Biochemist: The target is the flagellar protein FliT from Brenneria, and the binder is a nanobody, numbered sequentially along its chain.

Target sequence: MNASQSILELYKQSLVLSNECLLLAKKAEWDKLIDFSHRYITTVEKLSQLSLSENIQLPSDARQKIKIMLQQILNNEVEIKQLLQARMSELKGLINVTSQQHSVNATYNKFSDKKSFLAGKVNADD

Starting nanobody: DVQLVESGGGLVQPGGSLRLSCAASGRTSSIQATGWFRQAPGKEREFVVAILPSGVTNDAVSLEGRFTISRDNAKNTVYLQINSLRPEDTAVYYCASSEDSARVLDLGPSGWDYWGQGTLVTVSS

The two are predicted to dock like this:
Amino acid sequence: MNASQSILELYKQSLVLSNECLLLAKKAEWDKLIDFSHRYITTVEKLSQLSLSENIQLPSDARQKIKIMLQQILNNEVEIKQLLQARMSELKGLINVTSQQHSVNATYNKFSDKKSFLAGKVNADD
Amino acid sequence: DVQLVESGGGLVQPGGSLRLSCAASGRTSSIQATGWFRQAPGKEREFVVAILPSGVTNDAVSLEGRFTISRDNAKNTVYLQINSLRPEDTAVYYCASSEDSARVLDLGPSGWDYWGQGTLVTVSS
Repeated sequence: MNASQSILELYKQSLVLSNECLLLAKKAEWDKLIDFSHRYITTVEKLSQLSLSENIQLPSDARQKIKIMLQQILNNEVEIKQLLQARMSELKGLINVTSQQHSVNATYNKFSDKKSFLAGKVNADD
Repeated sequence: DVQLVESGGGLVQPGGSLRLSCAASGRTSSIQATGWFRQAPGKEREFVVAILPSGVTNDAVSLEGRFTISRDNAKNTVYLQINSLRPEDTAVYYCASSEDSARVLDLGPSGWDYWGQGTLVTVSS
């Protein structure tokens, strides 16, 4: 498998994972979301490492497919973060902070910390 | 303790379409991923498409979106729609399931827990 196909596949996996994370957040299935978010972050890290170690010129059709997938992934991330923020506010309103609130906060931070590669070319500097 | 039975294979002409079925029985509530693989003569079994209980799907990029998976929960049945059939799509198509949802991302057959017997699709002019 060449690096061009590997990059395309990692973007596809990131999209699949972000779609699942979004659906889990909408259904309030927070424990499953935490599990899938770990898989999502691991996949994005692989993509970042591959892109840094292999500066491969991609065919025009592959770049267009990636652009579409990336836009969908970033849109999913915005919605996921909004749902997590709403959940954190809900949990903060309860007197007794639970282990779920700790896990939700950590998941929100993972999405904030690890998405910079995916947004790097379009959404610039922090 | 999950059984999978494929059906719907047959002989089709190039450019045609075909719908395969995979009926699941037994401990179907344990299924966390269902997918389709295919094995062409003399080749390794390769990933085609998979679906999660949520409805989220993953399809192999190399197949250019010609393969679509869907599910009927009431019948415990998963479908594979194959469009724009080409001679290179000739293969035995296998349904597989797993208790691990991470299999939706796995392009290899290792780690899939249950397999059907396969159904042959032949595409010839």

Structural biologist: All structures and binding effects here are model predictions, so experiments might show something different.

Biochemist: What does T57S do in the nanobody's CDR2?

Structural biologist: It is predicted to be severely damaging. Thr57 only grazes the target's Val16, yet with serine the nanobody has no reliable placement. So faint a contact doesn't explain the loss, though threonine's branched side chain might help shape the loop.

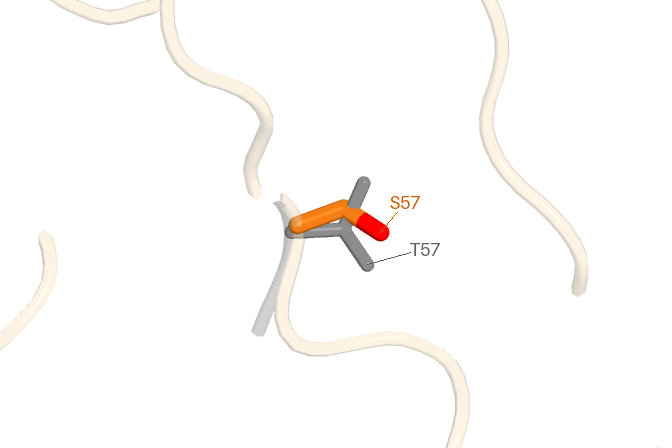
T57S laid onto the baseline pose, with the old side chain gray, the new one orange and no target residue (blue in the close-ups) near enough to draw. These views use one predicted model apiece and draw its polar contacts as dashes; the text counts only contacts that most of the models share.

Biochemist: And V56H, next door?

Structural biologist: That is also predicted to be very damaging. Val56 rests against a target helix at Val16, Asn19 and Glu20, while the histidine variant yields no trustworthy complex. A larger, more polar ring probably fits poorly where the compact valine sits.

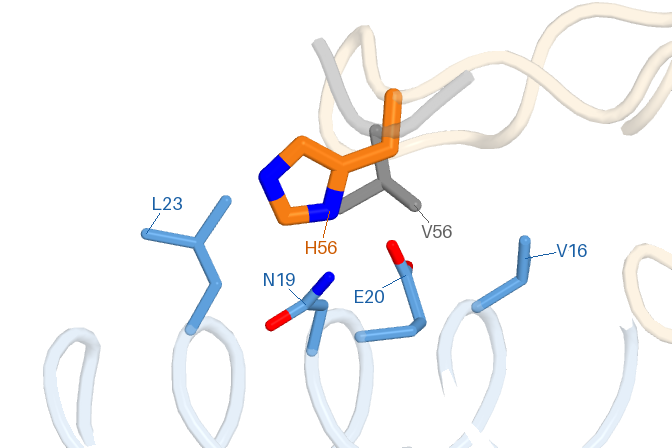
V56H with target residues Val16, Asn19, Glu20 and Leu23.

Biochemist: How about S101V in CDR3?

Structural biologist: Heavy damage is predicted. Ser101 lies against the target's Phe36, and valine leaves the binding mode uncertain. A hydrophobic group might seem a natural partner for that ring, but the spot may need serine's small size or its hydroxyl.

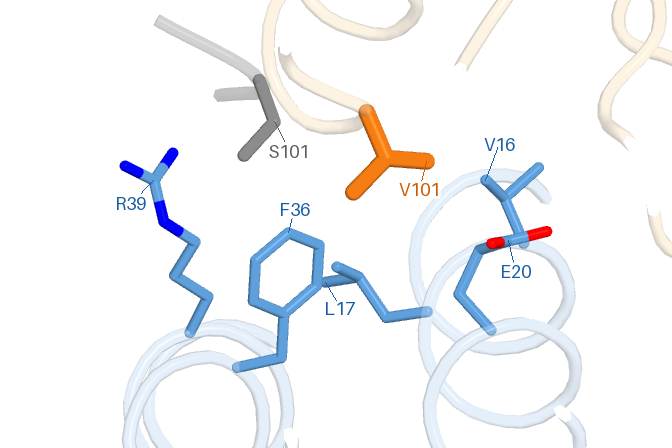
S101V with target residues Val16, Leu17, Glu20, Phe36 and Arg39.

Biochemist: What about L105W, further along that loop?

Structural biologist: It is predicted to be badly damaging. Leu105 covers the target's Gln13, Val16 and Leu17, and no dependable pose emerges with tryptophan. The indole is probably too bulky for this patch.

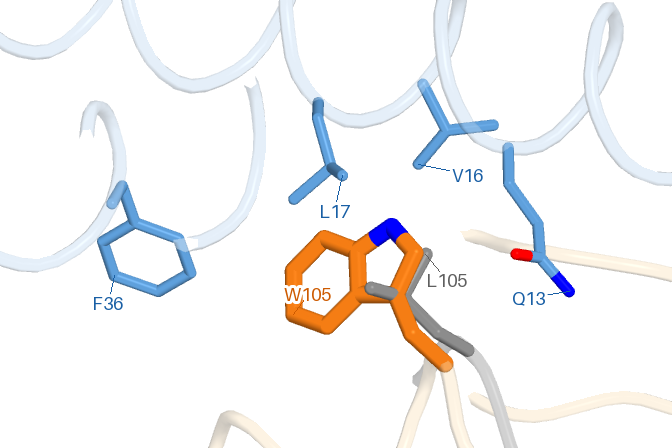
L105W with target residues Gln13, Val16, Leu17 and Phe36.

Biochemist: How does D59E fare in CDR2?

Structural biologist: It is predicted to be damaging, though less drastically. Asp59 holds the target's Lys12 through a salt bridge and a backbone hydrogen bond. Glutamate keeps the charge but gives no convincing complex, suggesting that side-chain length matters too.

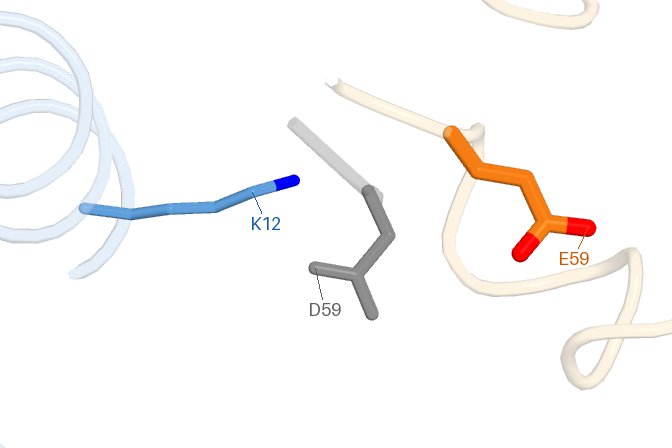
D59E with target residue Lys12.

Biochemist: What happens with L105P?

Structural biologist: Proline is predicted to be tolerated, leaving things about level. Leucine's packing on Gln13, Val16 and Leu17 gives way to a backbone hydrogen bond with the target's Arg39, which loses its salt bridge to the nanobody's Asp100. In CDR2, Pro53 now meets the target's Phe36, and Ser54 gains backbone hydrogen bonds with Glu20 and Lys27. Gains and losses seem to cancel, and the starting design remains the baseline.

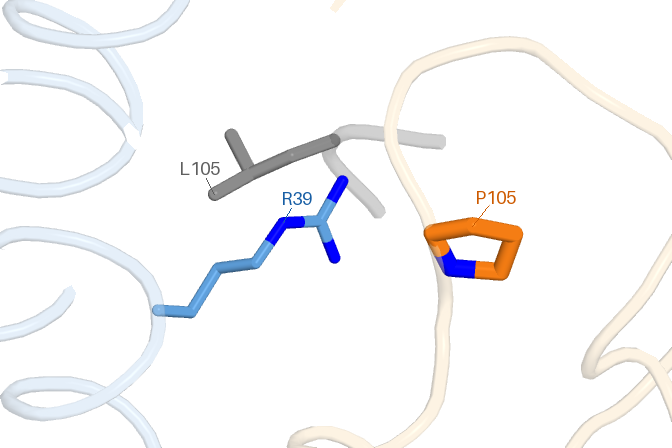
L105P with target residue Arg39, the old binder laid onto the new pose.

Biochemist: And D59L?

Structural biologist: The mutation is predicted to be highly damaging, with no credible pose. Leucine is close to aspartate in size but cannot form a salt bridge with the target's Lys12. Together with the milder glutamate result, this suggests that both charge and reach count.

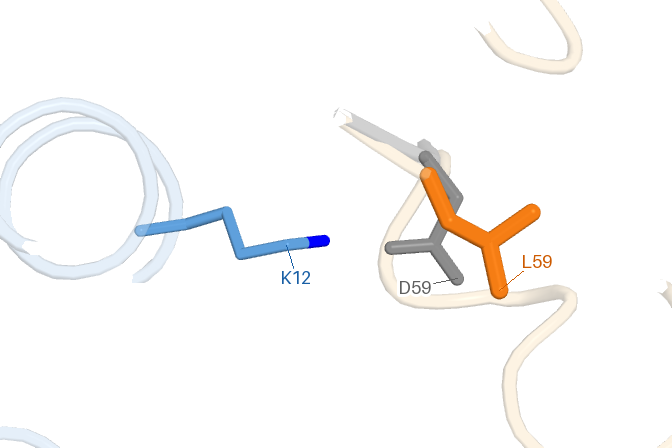
D59L with target residue Lys12.

Biochemist: What does S101W do?

Structural biologist: It is predicted to be severely damaging. Tryptophan could in principle stack on the target's Phe36, where serine sits, but the nanobody finds no settled position. As with valine, lack of room is a plausible cause.

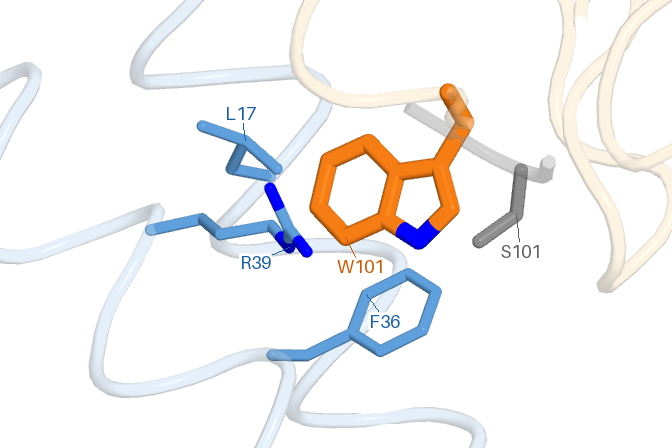
S101W with target residues Leu17, Phe36 and Arg39.

Biochemist: What about S54T in CDR2?

Structural biologist: This one is predicted to be advantageous. Threonine keeps serine's hydrogen bond to the target's Glu20 and adds packing against Glu20 and Leu23, presumably thanks to its extra methyl group. That appears to outweigh the loss of the Asp100 salt bridge to the target's Arg39, of Leu52's contact with Phe36 and of framework Val61's contact with Glu9. The variant becomes the baseline.

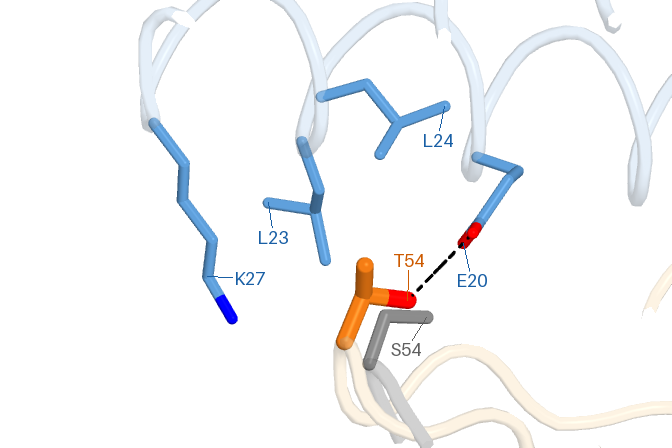
S54T with target residues Glu20, Leu23, Leu24 and Lys27.

Biochemist: How does L105I do on that baseline?

Structural biologist: It is predicted to be advantageous, and it carries forward. Isoleucine covers the same target residues as leucine: Gln13, Val16 and Leu17. The gains appear elsewhere, as the nanobody's Val61 returns to Glu9 and its Val104 settles against Val16. Branching nearer the backbone may seat the loop better without adding bulk.

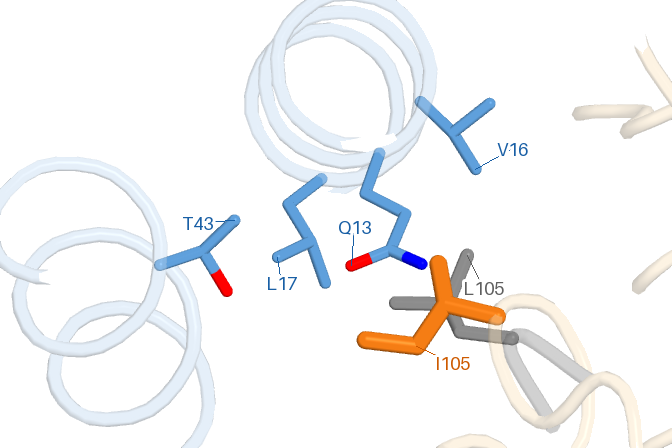
L105I with target residues Gln13, Val16, Leu17 and Thr43.

Biochemist: What about A33V in CDR1, N58H in CDR2 and V104I in CDR3 together?

Structural biologist: The combination is predicted to be advantageous and becomes the baseline. Asn58 simply lies against the target's Val16, whereas histidine also packs on Lys12 and hydrogen bonds to Glu9, a good use of a flat, polar ring. Position 33 has no lasting target contact before or after. Ile104 only brushes Val16 and Phe36, giving up valine's closer contact with Val16, and Ile105 leaves Val16 as well. His58 is the tempting explanation, but no variant separates the three mutations.

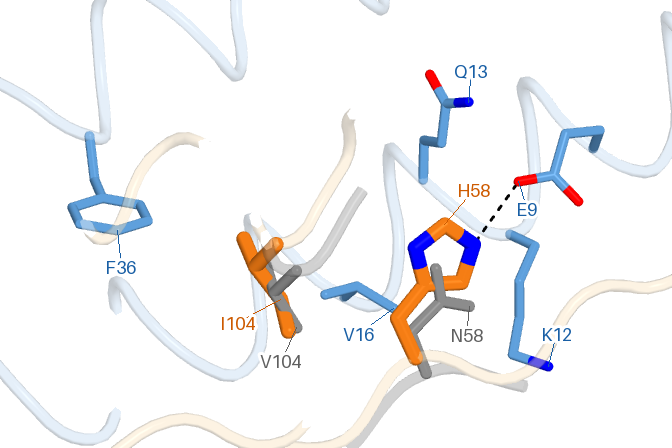
N58H and V104I with target residues Glu9, Lys12, Gln13, Val16 and Phe36.

Biochemist: And T54I?

Structural biologist: It is predicted to be very damaging, leaving no reliable pose. Isoleucine is branched like threonine and might suit the target's Leu23, but it is larger and has no hydroxyl to offer Glu20. The hydrogen bond shared by serine and threonine therefore looks important.

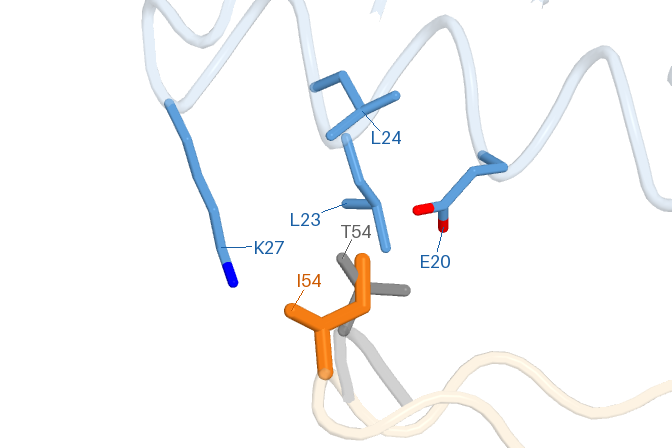
T54I laid onto the baseline pose, with target residues Glu20, Leu23, Leu24 and Lys27.

Biochemist: What happens when T54Y, H58Y and I105W are combined?

Structural biologist: Together they are predicted to be severely damaging, and the nanobody shifts on the target. Position 54 leaves Glu20 and Leu23 for Ile7, Leu50 and Leu58. Position 58 trades Glu9, Lys12 and Val16 for Leu70, Gln71 and Leu74. Trp105 abandons Gln13 and Leu17 for a patch including Tyr11, Val44 and Leu47, with a hydrogen bond to Ser48. The nanobody's Leu52 and Val56 lose contacts too. The large rings may not fit the original site, and their new contacts don't compensate. No single mutation can be blamed, although tryptophan at 105 is also damaging alone in the starting design.

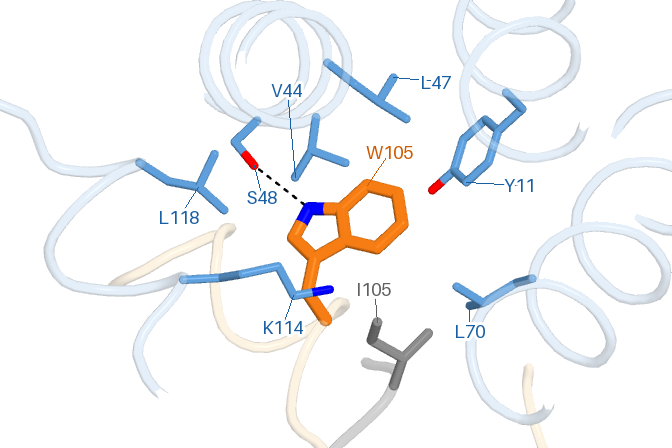
I105W with target residues Tyr11, Val44, Leu47, Ser48, Leu70, Lys114 and Leu118, the old binder laid onto the new pose.

Biochemist: How does D100Q fare in CDR3?

Structural biologist: It is predicted to be highly damaging, with no trustworthy complex. In this baseline Asp100 only skims the target's Arg39, so direct contact explains little. Its charge may still help attract the arginine, or the side chain may support the loop.

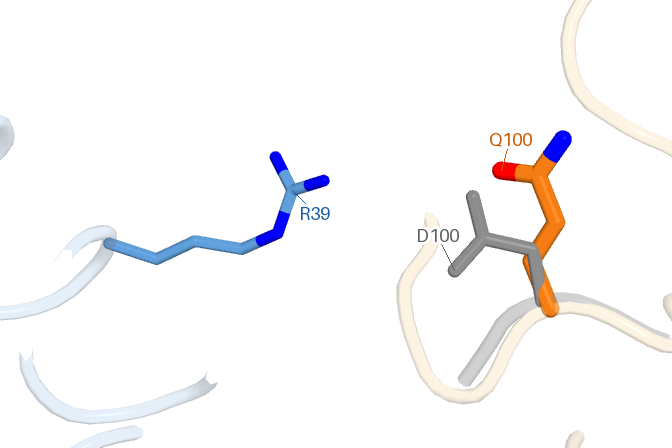
D100Q laid onto the baseline pose, with target residue Arg39.

Biochemist: And S101I?

Structural biologist: Severe damage is predicted. Serine's contact with the target's Phe36 gives way to an uncertain pose. Valine, tryptophan and isoleucine all add bulk and remove the hydroxyl, so either change could be responsible.

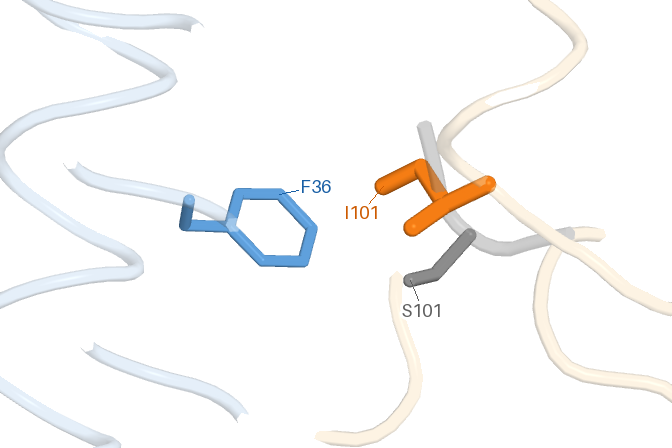
S101I laid onto the baseline pose, with target residue Phe36.

Biochemist: Which design comes out best overall?

Structural biologist: The one carrying A33V, S54T, N58H, V104I and L105I. It is predicted to be far better than the start, with a confidently modelled interface.

Final nanobody: DVQLVESGGGLVQPGGSLRLSCAASGRTSSIQVTGWFRQAPGKEREFVVAILPTGVTHDAVSLEGRFTISRDNAKNTVYLQINSLRPEDTAVYYCASSEDSARIIDLGPSGWDYWGQGTLVTVSS

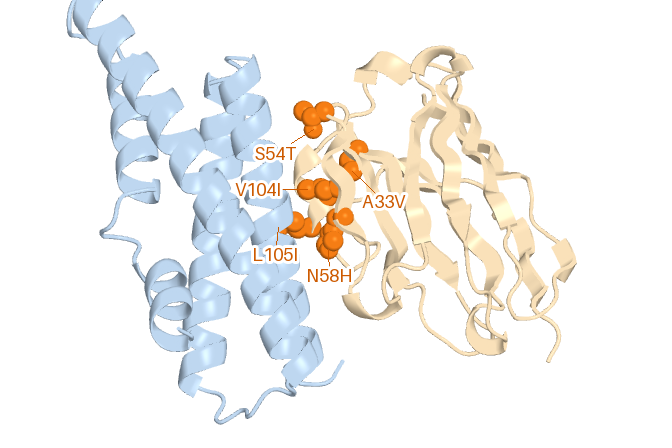
The whole final complex, with the target pale blue, the nanobody pale orange and the side chains that differ from the start as orange spheres.

Biochemist: So what does this target want from a binder?

Structural biologist: The predictions favor compact side chains along the target's helical surface from Leu8 to Leu23, with well-placed polar partners for its charges. In CDR2, that means threonine at 54 for Glu20 and Leu23, valine at 56 beside Asn19, Glu20 and Leu23, and aspartate at 59 for Lys12. Histidine at 58 suits Glu9, Lys12 and Val16, though its own benefit is unproven. In CDR3, they favor isoleucine at 105 over Gln13 and Leu17, and serine at 101 against Phe36. The nanobody's Leu52, Val61, Ala102 and Leu107 add packing, but no variant tests them.

The predictions argue against bulky rings at 56, 101 and 105, hydrophobic replacements at 54, 59 and 101, and a longer acid at 59. They also favor keeping Thr57 and Asp100, however little those residues touch the target.